# A minibinder for a Bacteroidales sigma-70 family factor

The surface covered here is a helical face of a sigma-70 family RNA polymerase sigma factor from Bacteroidales. It combines a patch of aromatic and other nonpolar side chains with a border rich in glutamate and aspartate. Every structure and outcome below comes from structure prediction, and nothing has been measured experimentally.

Target sequence, possibly a single domain of the protein: METATIEALQNGNHKAFEEVFLAYFDKVKCFLTGILRSESDAEELAQDIFVKLWMNHTSINPNKGFSFYLYTIARNTALNHLKHKLIEENLRKTFDDLDEGVDSSDEILYAKEIGLLVEMAVYRMPAQ

Starting binder, 83 residues: MKEEEFIEEALKYIKKAIKKAEKKGKKEEAKELAKLREKIKKSSNPPRAVFGAVLLIMATGIDLKLAFKLRKLKRKYRKEAKQ

The starting binder has no reliably predicted position on the target. Each candidate makes one change to the working design, the best so far, and is compared with it.

## Helix 3 and the target's H14 edge

G52H, in binder helix 3, sends computed binding sharply up. With glycine here there is no settled complex, whereas H52 hydrogen-bonds to target E18 and lies against E18 and F21. Histidine probably suits this boundary because its ring offers both a flat face for an aromatic neighbour and a donor for a carboxylate. This candidate becomes the working design.

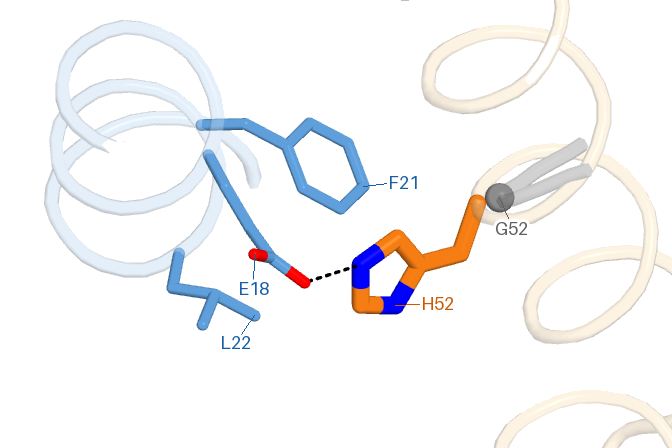
G52H beside target E18, F21 and L22, with the old side chain in gray, the new one in orange and target residues in blue. Here and below, any dashes link polar atoms that lie close in one sampled model; the discussion ignores those that don't recur across predictions.

With T60S, also in helix 3, the modelled interface deteriorates badly. T60 rests against target H14, and the serine variant has no dependable placement. Serine keeps the hydroxyl but lacks the methyl group, so that small nonpolar surface may matter. T60 stays.

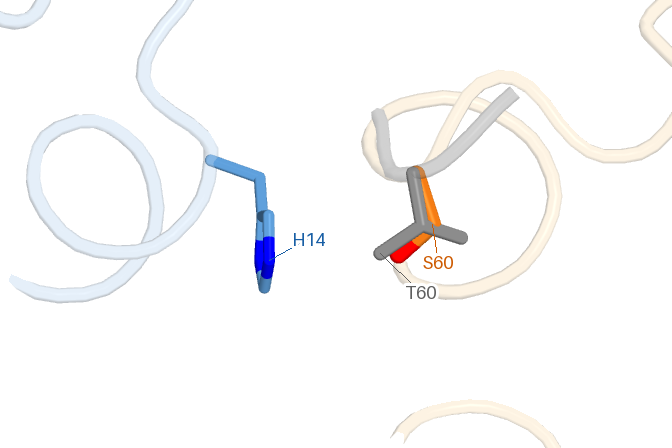
T60S next to target H14.

H52L takes computed binding steeply down. The histidine's contacts with target E18 and F21 give way to an uncertain binding mode. Leucine is hydrophobic but cannot hydrogen-bond to E18 through its side chain, which suggests that simply filling the space left by glycine is not enough. H52 is kept.

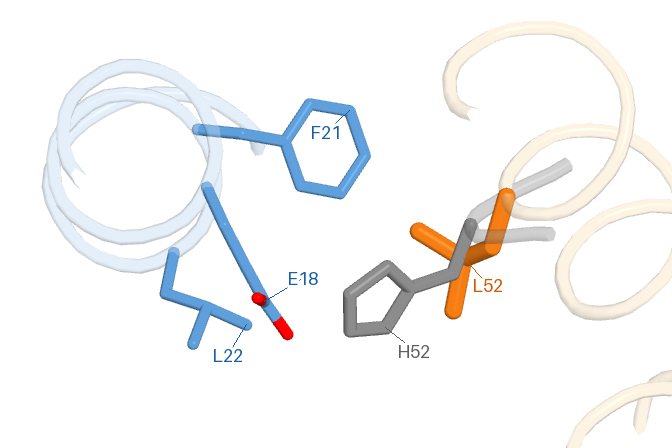
H52L with target E18, F21 and L22.

E29K, in binder helix 2, makes the modelled interface much worse. E29 leans on target H14, and with lysine the binder is no longer placed with confidence. A positive charge may be unwelcome near H14 and the adjacent K15, or among the binder's own many lysines. The glutamate remains.

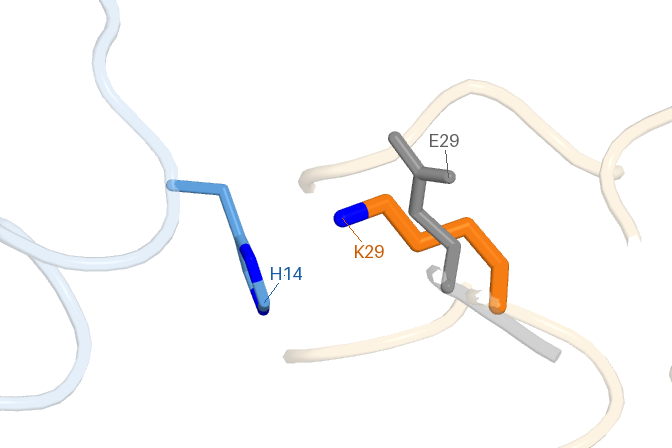
E29K near target H14.

Computed binding falls a long way with L56F, back in helix 3. L56 only grazes target H14, yet the phenylalanine variant finds no clear position. So light a contact does not explain the result, though the ring could crowd neighbouring side chains. The change is dropped.

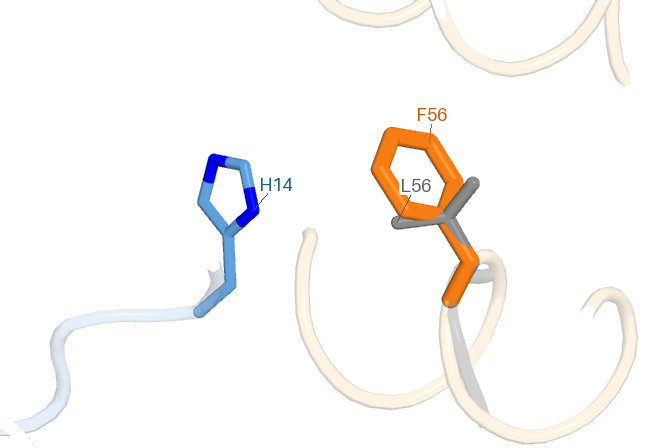
L56F alongside target H14.

L55F, one residue earlier, causes the modelled interface to deteriorate severely. L55 nestles against target F17 and F21, while F55 leaves the docking unresolved. Another aromatic ring might seem a natural partner for these two, but the space probably fits leucine's smaller, branched shape better. L55 is retained.

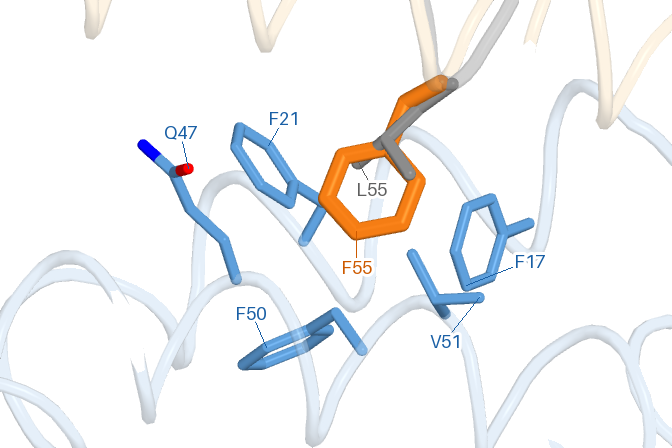
L55F among target F17, F21, Q47, F50 and V51.

## Helix 4 and the aromatic patch

R78M, in binder helix 4, makes computed binding go up. R78 forms a salt bridge with target E43, whereas M78 just brushes E44. Meanwhile binder R48, in helix 3, gains a salt bridge to E43, although it also comes close to the like-charged target K29. A plausible reading is that removing one arginine frees E43 for the other. The working design now carries G52H/R78M.

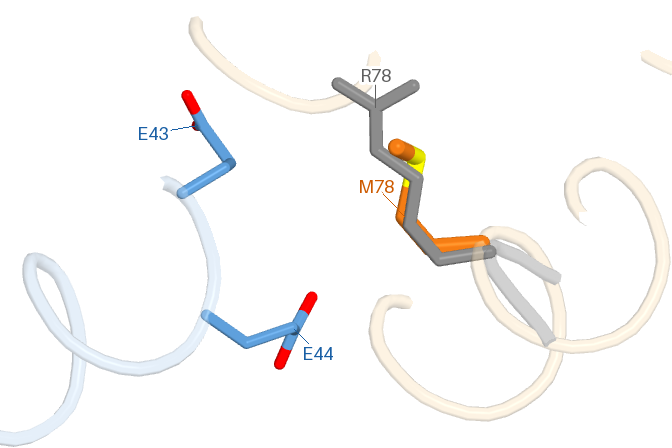
R78M beside target E43 and E44.

For F51L, in helix 3, the modelled interface is far poorer. F51 reaches across target F21, Q47 and V51, and leucine yields no trustworthy complex. The broad ring is likely needed to span these residues, so hydrophobic character alone seems insufficient. F51 stays.

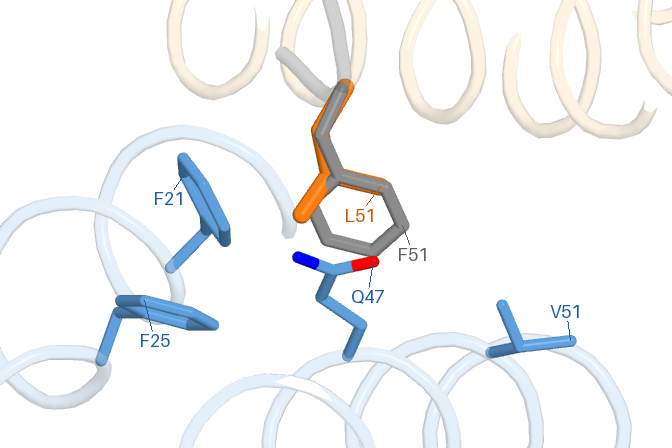
F51L with target F21, F25, Q47 and V51.

A59Q, further along the same helix, brings computed binding down heavily. The methyl group of A59 tucks against target H14, F17 and W54. With glutamine the binder's position becomes uncertain, perhaps because a long polar side chain cannot fit among these rings. The change is discarded.

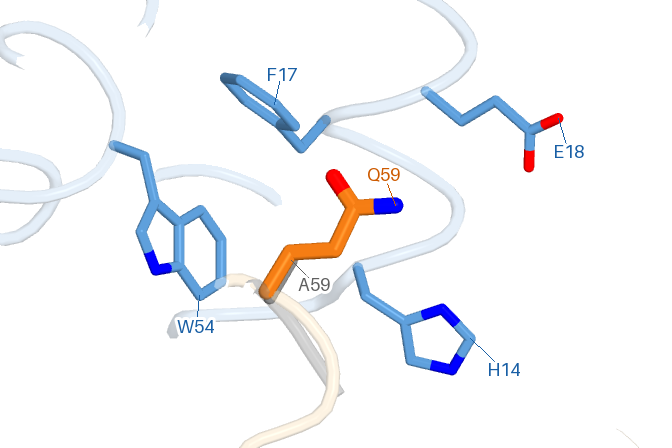
A59Q near target H14, F17, E18 and W54.

The modelled interface also deteriorates greatly with A59V. This time a complex is still predicted, and valine touches the same H14, F17 and W54 as alanine, while binder M58 loses contact with target F17. The contacts alone hardly account for so large a drop. Since both a polar and a nonpolar replacement fare poorly, size is the likely limit, and A59 is kept.

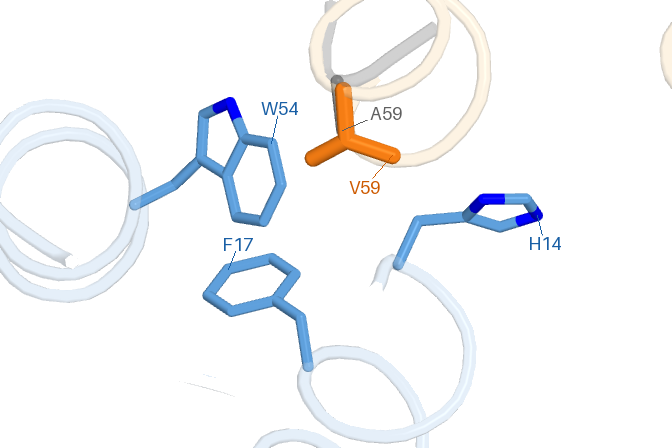
A59V with target H14, F17 and W54, the old binder laid onto the new pose.

L55F, now tried with M78 present, again drives computed binding far down. Leucine's fit against target F17 and F21 is once more replaced by an ill-defined complex. The change in helix 4 does not appear to make room for the ring, and L55 remains.

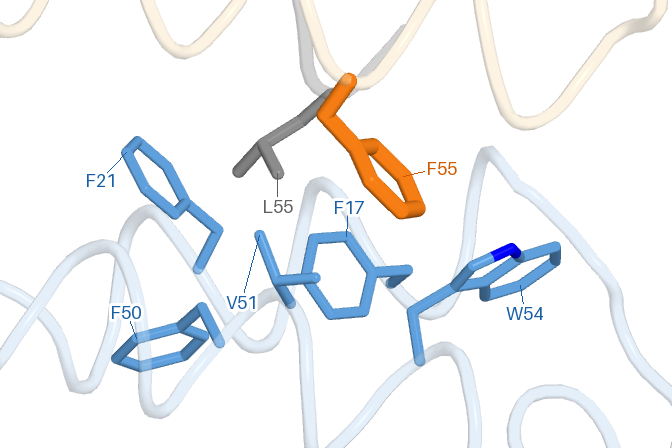
L55F surrounded by target F17, F21, F50, V51 and W54.

M58W, in helix 3, produces a major deterioration of the modelled interface. M58 lies across target F17, V51 and W54, but the tryptophan variant cannot be docked reliably. A flexible methionine can follow an uneven nonpolar surface, where a rigid double ring is probably too bulky. M58 is retained.

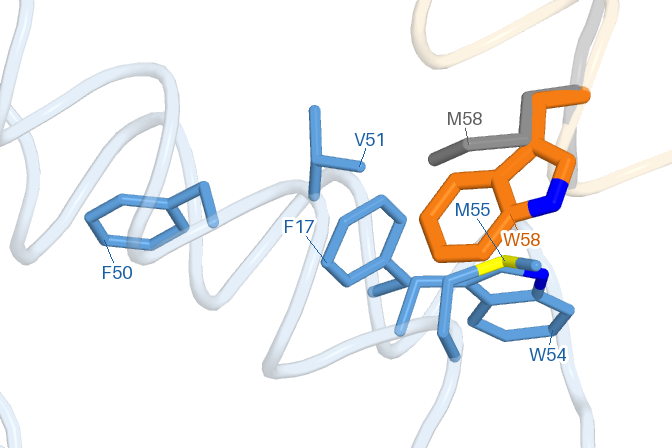
M58W, laid onto the earlier design's pose, with target F17, F50, V51, W54 and M55.

## The charged border

With R71Y, in helix 4, computed binding drops sharply. R71 makes a salt bridge to target D48, and the tyrosine variant has no well-defined pose. This change both removes a charge and adds an aromatic ring, so this candidate alone cannot say which matters. R71 stays.

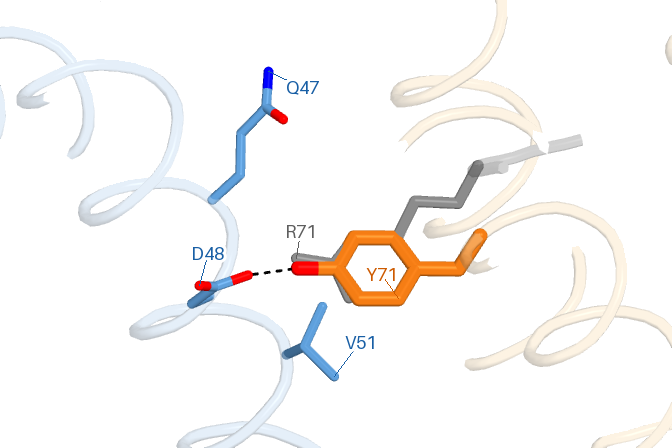
R71Y near target Q47, D48 and V51.

E29K, repeated on the design containing M78, again leaves the modelled interface far worse. E29 now makes only glancing contact with target H14, yet lysine still unsettles the whole complex. Direct contact explains little here, and charge remains the more plausible cause. E29 is kept.

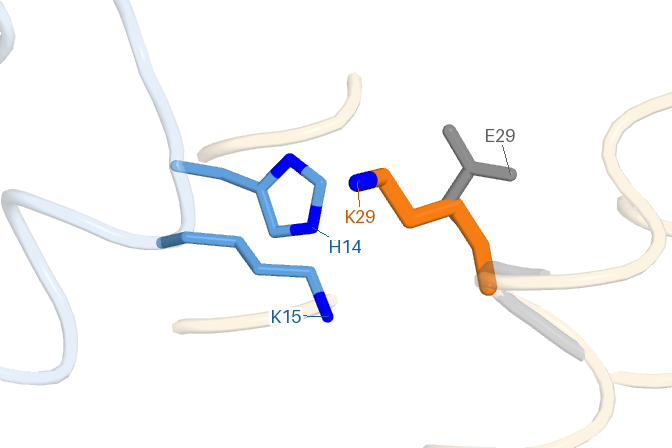
E29K, laid onto the earlier design's pose, beside target H14 and K15.

K74Q, in helix 4, raises computed binding by a wide margin. K74 has a salt bridge to target E44 and both hydrogen-bonds to and rests on Q47. Q74 keeps only the hydrogen bond. In helix 3, however, F51 gains contact with target F50, and L55 with F50 and V51, while M58 lets go of F17. The shorter, neutral side chain may allow that helix to sit better on the nonpolar patch. G52H/K74Q/R78M is now the working design.

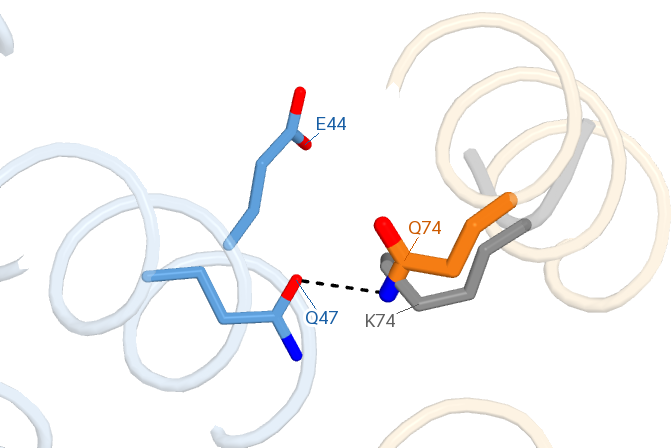
K74Q with target E44 and Q47.

R71S leaves computed binding essentially level. R71 at this point hydrogen-bonds to target Q47 as well as pairing with D48, and serine makes no lasting target contact. Binder F51 picks up target F25, H52 picks up L22 and M78 picks up E43, while F51 loses F50 and L55 loses F50 and V51. These shifts may offset one another, and the salt bridge appears dispensable in this design. With no clear gain, R71 remains.

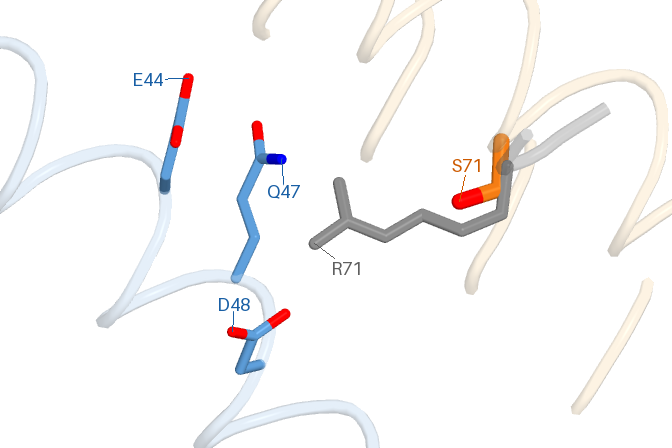
R71S beside target E44, Q47 and D48.

The modelled interface is likewise about unchanged by R71L. Arginine's polar bonds are replaced by light touches on target Q47 and V51. F51 and H52 again reach F25 and L22, and binder R75 hydrogen-bonds to the backbone of E44, but L55 loses F50 and V51, and M78 loses E44. Since serine and leucine are both tolerated, tyrosine's trouble may lie in its ring, although it was tried before K74Q. The working design keeps R71.

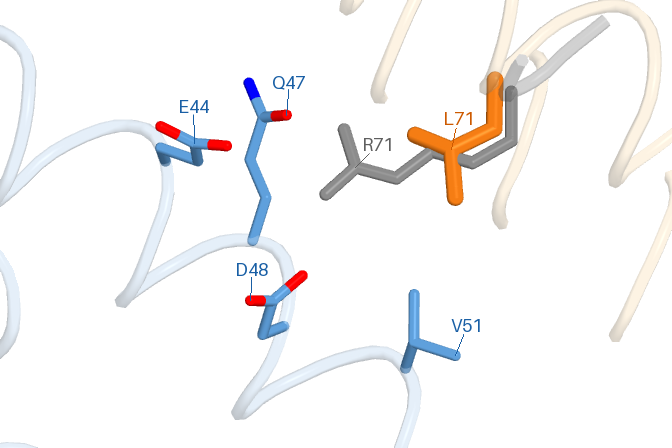
R71L with target E44, Q47, D48 and V51.

R48K, in helix 3, lowers computed binding. R48 lies on target F25 and forms salt bridges with D26 and E43. Lysine keeps F25 and D26 and is no longer close to K29, but it misses E43. Elsewhere, M78 shifts from E44 to E43 and L55 loses F50. Arginine's longer reach and broad charged tip probably let it serve both acids, and it is retained.

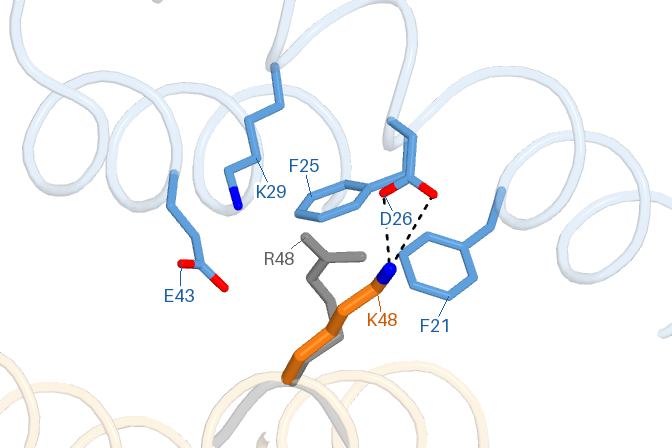
R48K among target F21, F25, D26, K29 and E43.

With M78F, the modelled interface deteriorates. M78 by now rests on target E44 and Q47, and phenylalanine adds E43 to these. Binder F51 also gains F25 and R71 lies closer against Q47, but Q74 loses its hydrogen bond to Q47 and L55 loses V51. The rigid ring may disturb the arrangement around Q47, outweighing the added contact. M78 stays.

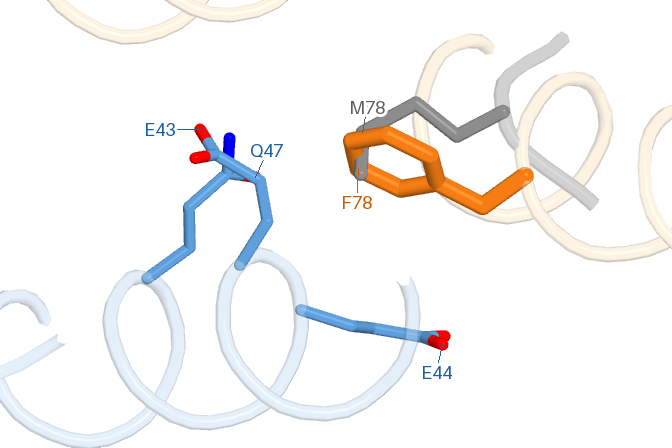
M78F next to target E43, E44 and Q47.

## The complex as a whole

The best design overall is G52H/K74Q/R78M. Its computed binding is far above that of the starting binder, and its interface is predicted with confidence.

Final sequence: MKEEEFIEEALKYIKKAIKKAEKKGKKEEAKELAKLREKIKKSSNPPRAVFHAVLLIMATGIDLKLAFKLRKLQRKYMKEAKQ

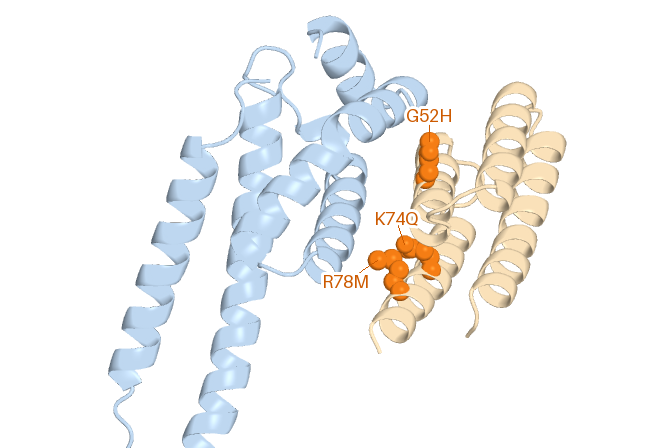
The final complex, with the target in pale blue, the binder in pale orange and side chains that differ from the start as orange spheres.

## What this target wants from a binder

The predictions favor a closely fitted helix 3 over the target's F17, F21, F50, V51 and W54. On the binder, that means an aromatic ring at F51, a branched aliphatic chain at L55, a flexible nonpolar one at M58 and a very small one at A59. Histidine at 52 is favored where target F21 meets E18, offering both a ring and a hydrogen bond. Near target H14, the models prefer to keep binder E29, L56 and T60.

Along the acidic border, they favor selective use of positive charge. Binder R48 spans target D26 and E43, while neutral Q74, hydrogen-bonded to Q47, and flexible M78 do better than the basic residues they replace. Binder R75 pairs with target E44 and D48, and K82 with D41, though neither is varied here. Position 71 accepts arginine, serine or leucine in the final setting.

The predictions argue against larger side chains at 55, 56, 58 and 59, smaller ones at 51 and 60, leucine at 52, lysine at 29 or 48, and aromatic rings at 71 or 78. They also caution against keeping a salt bridge for its own sake: at 74 and 78, giving one up accompanies better modelled binding.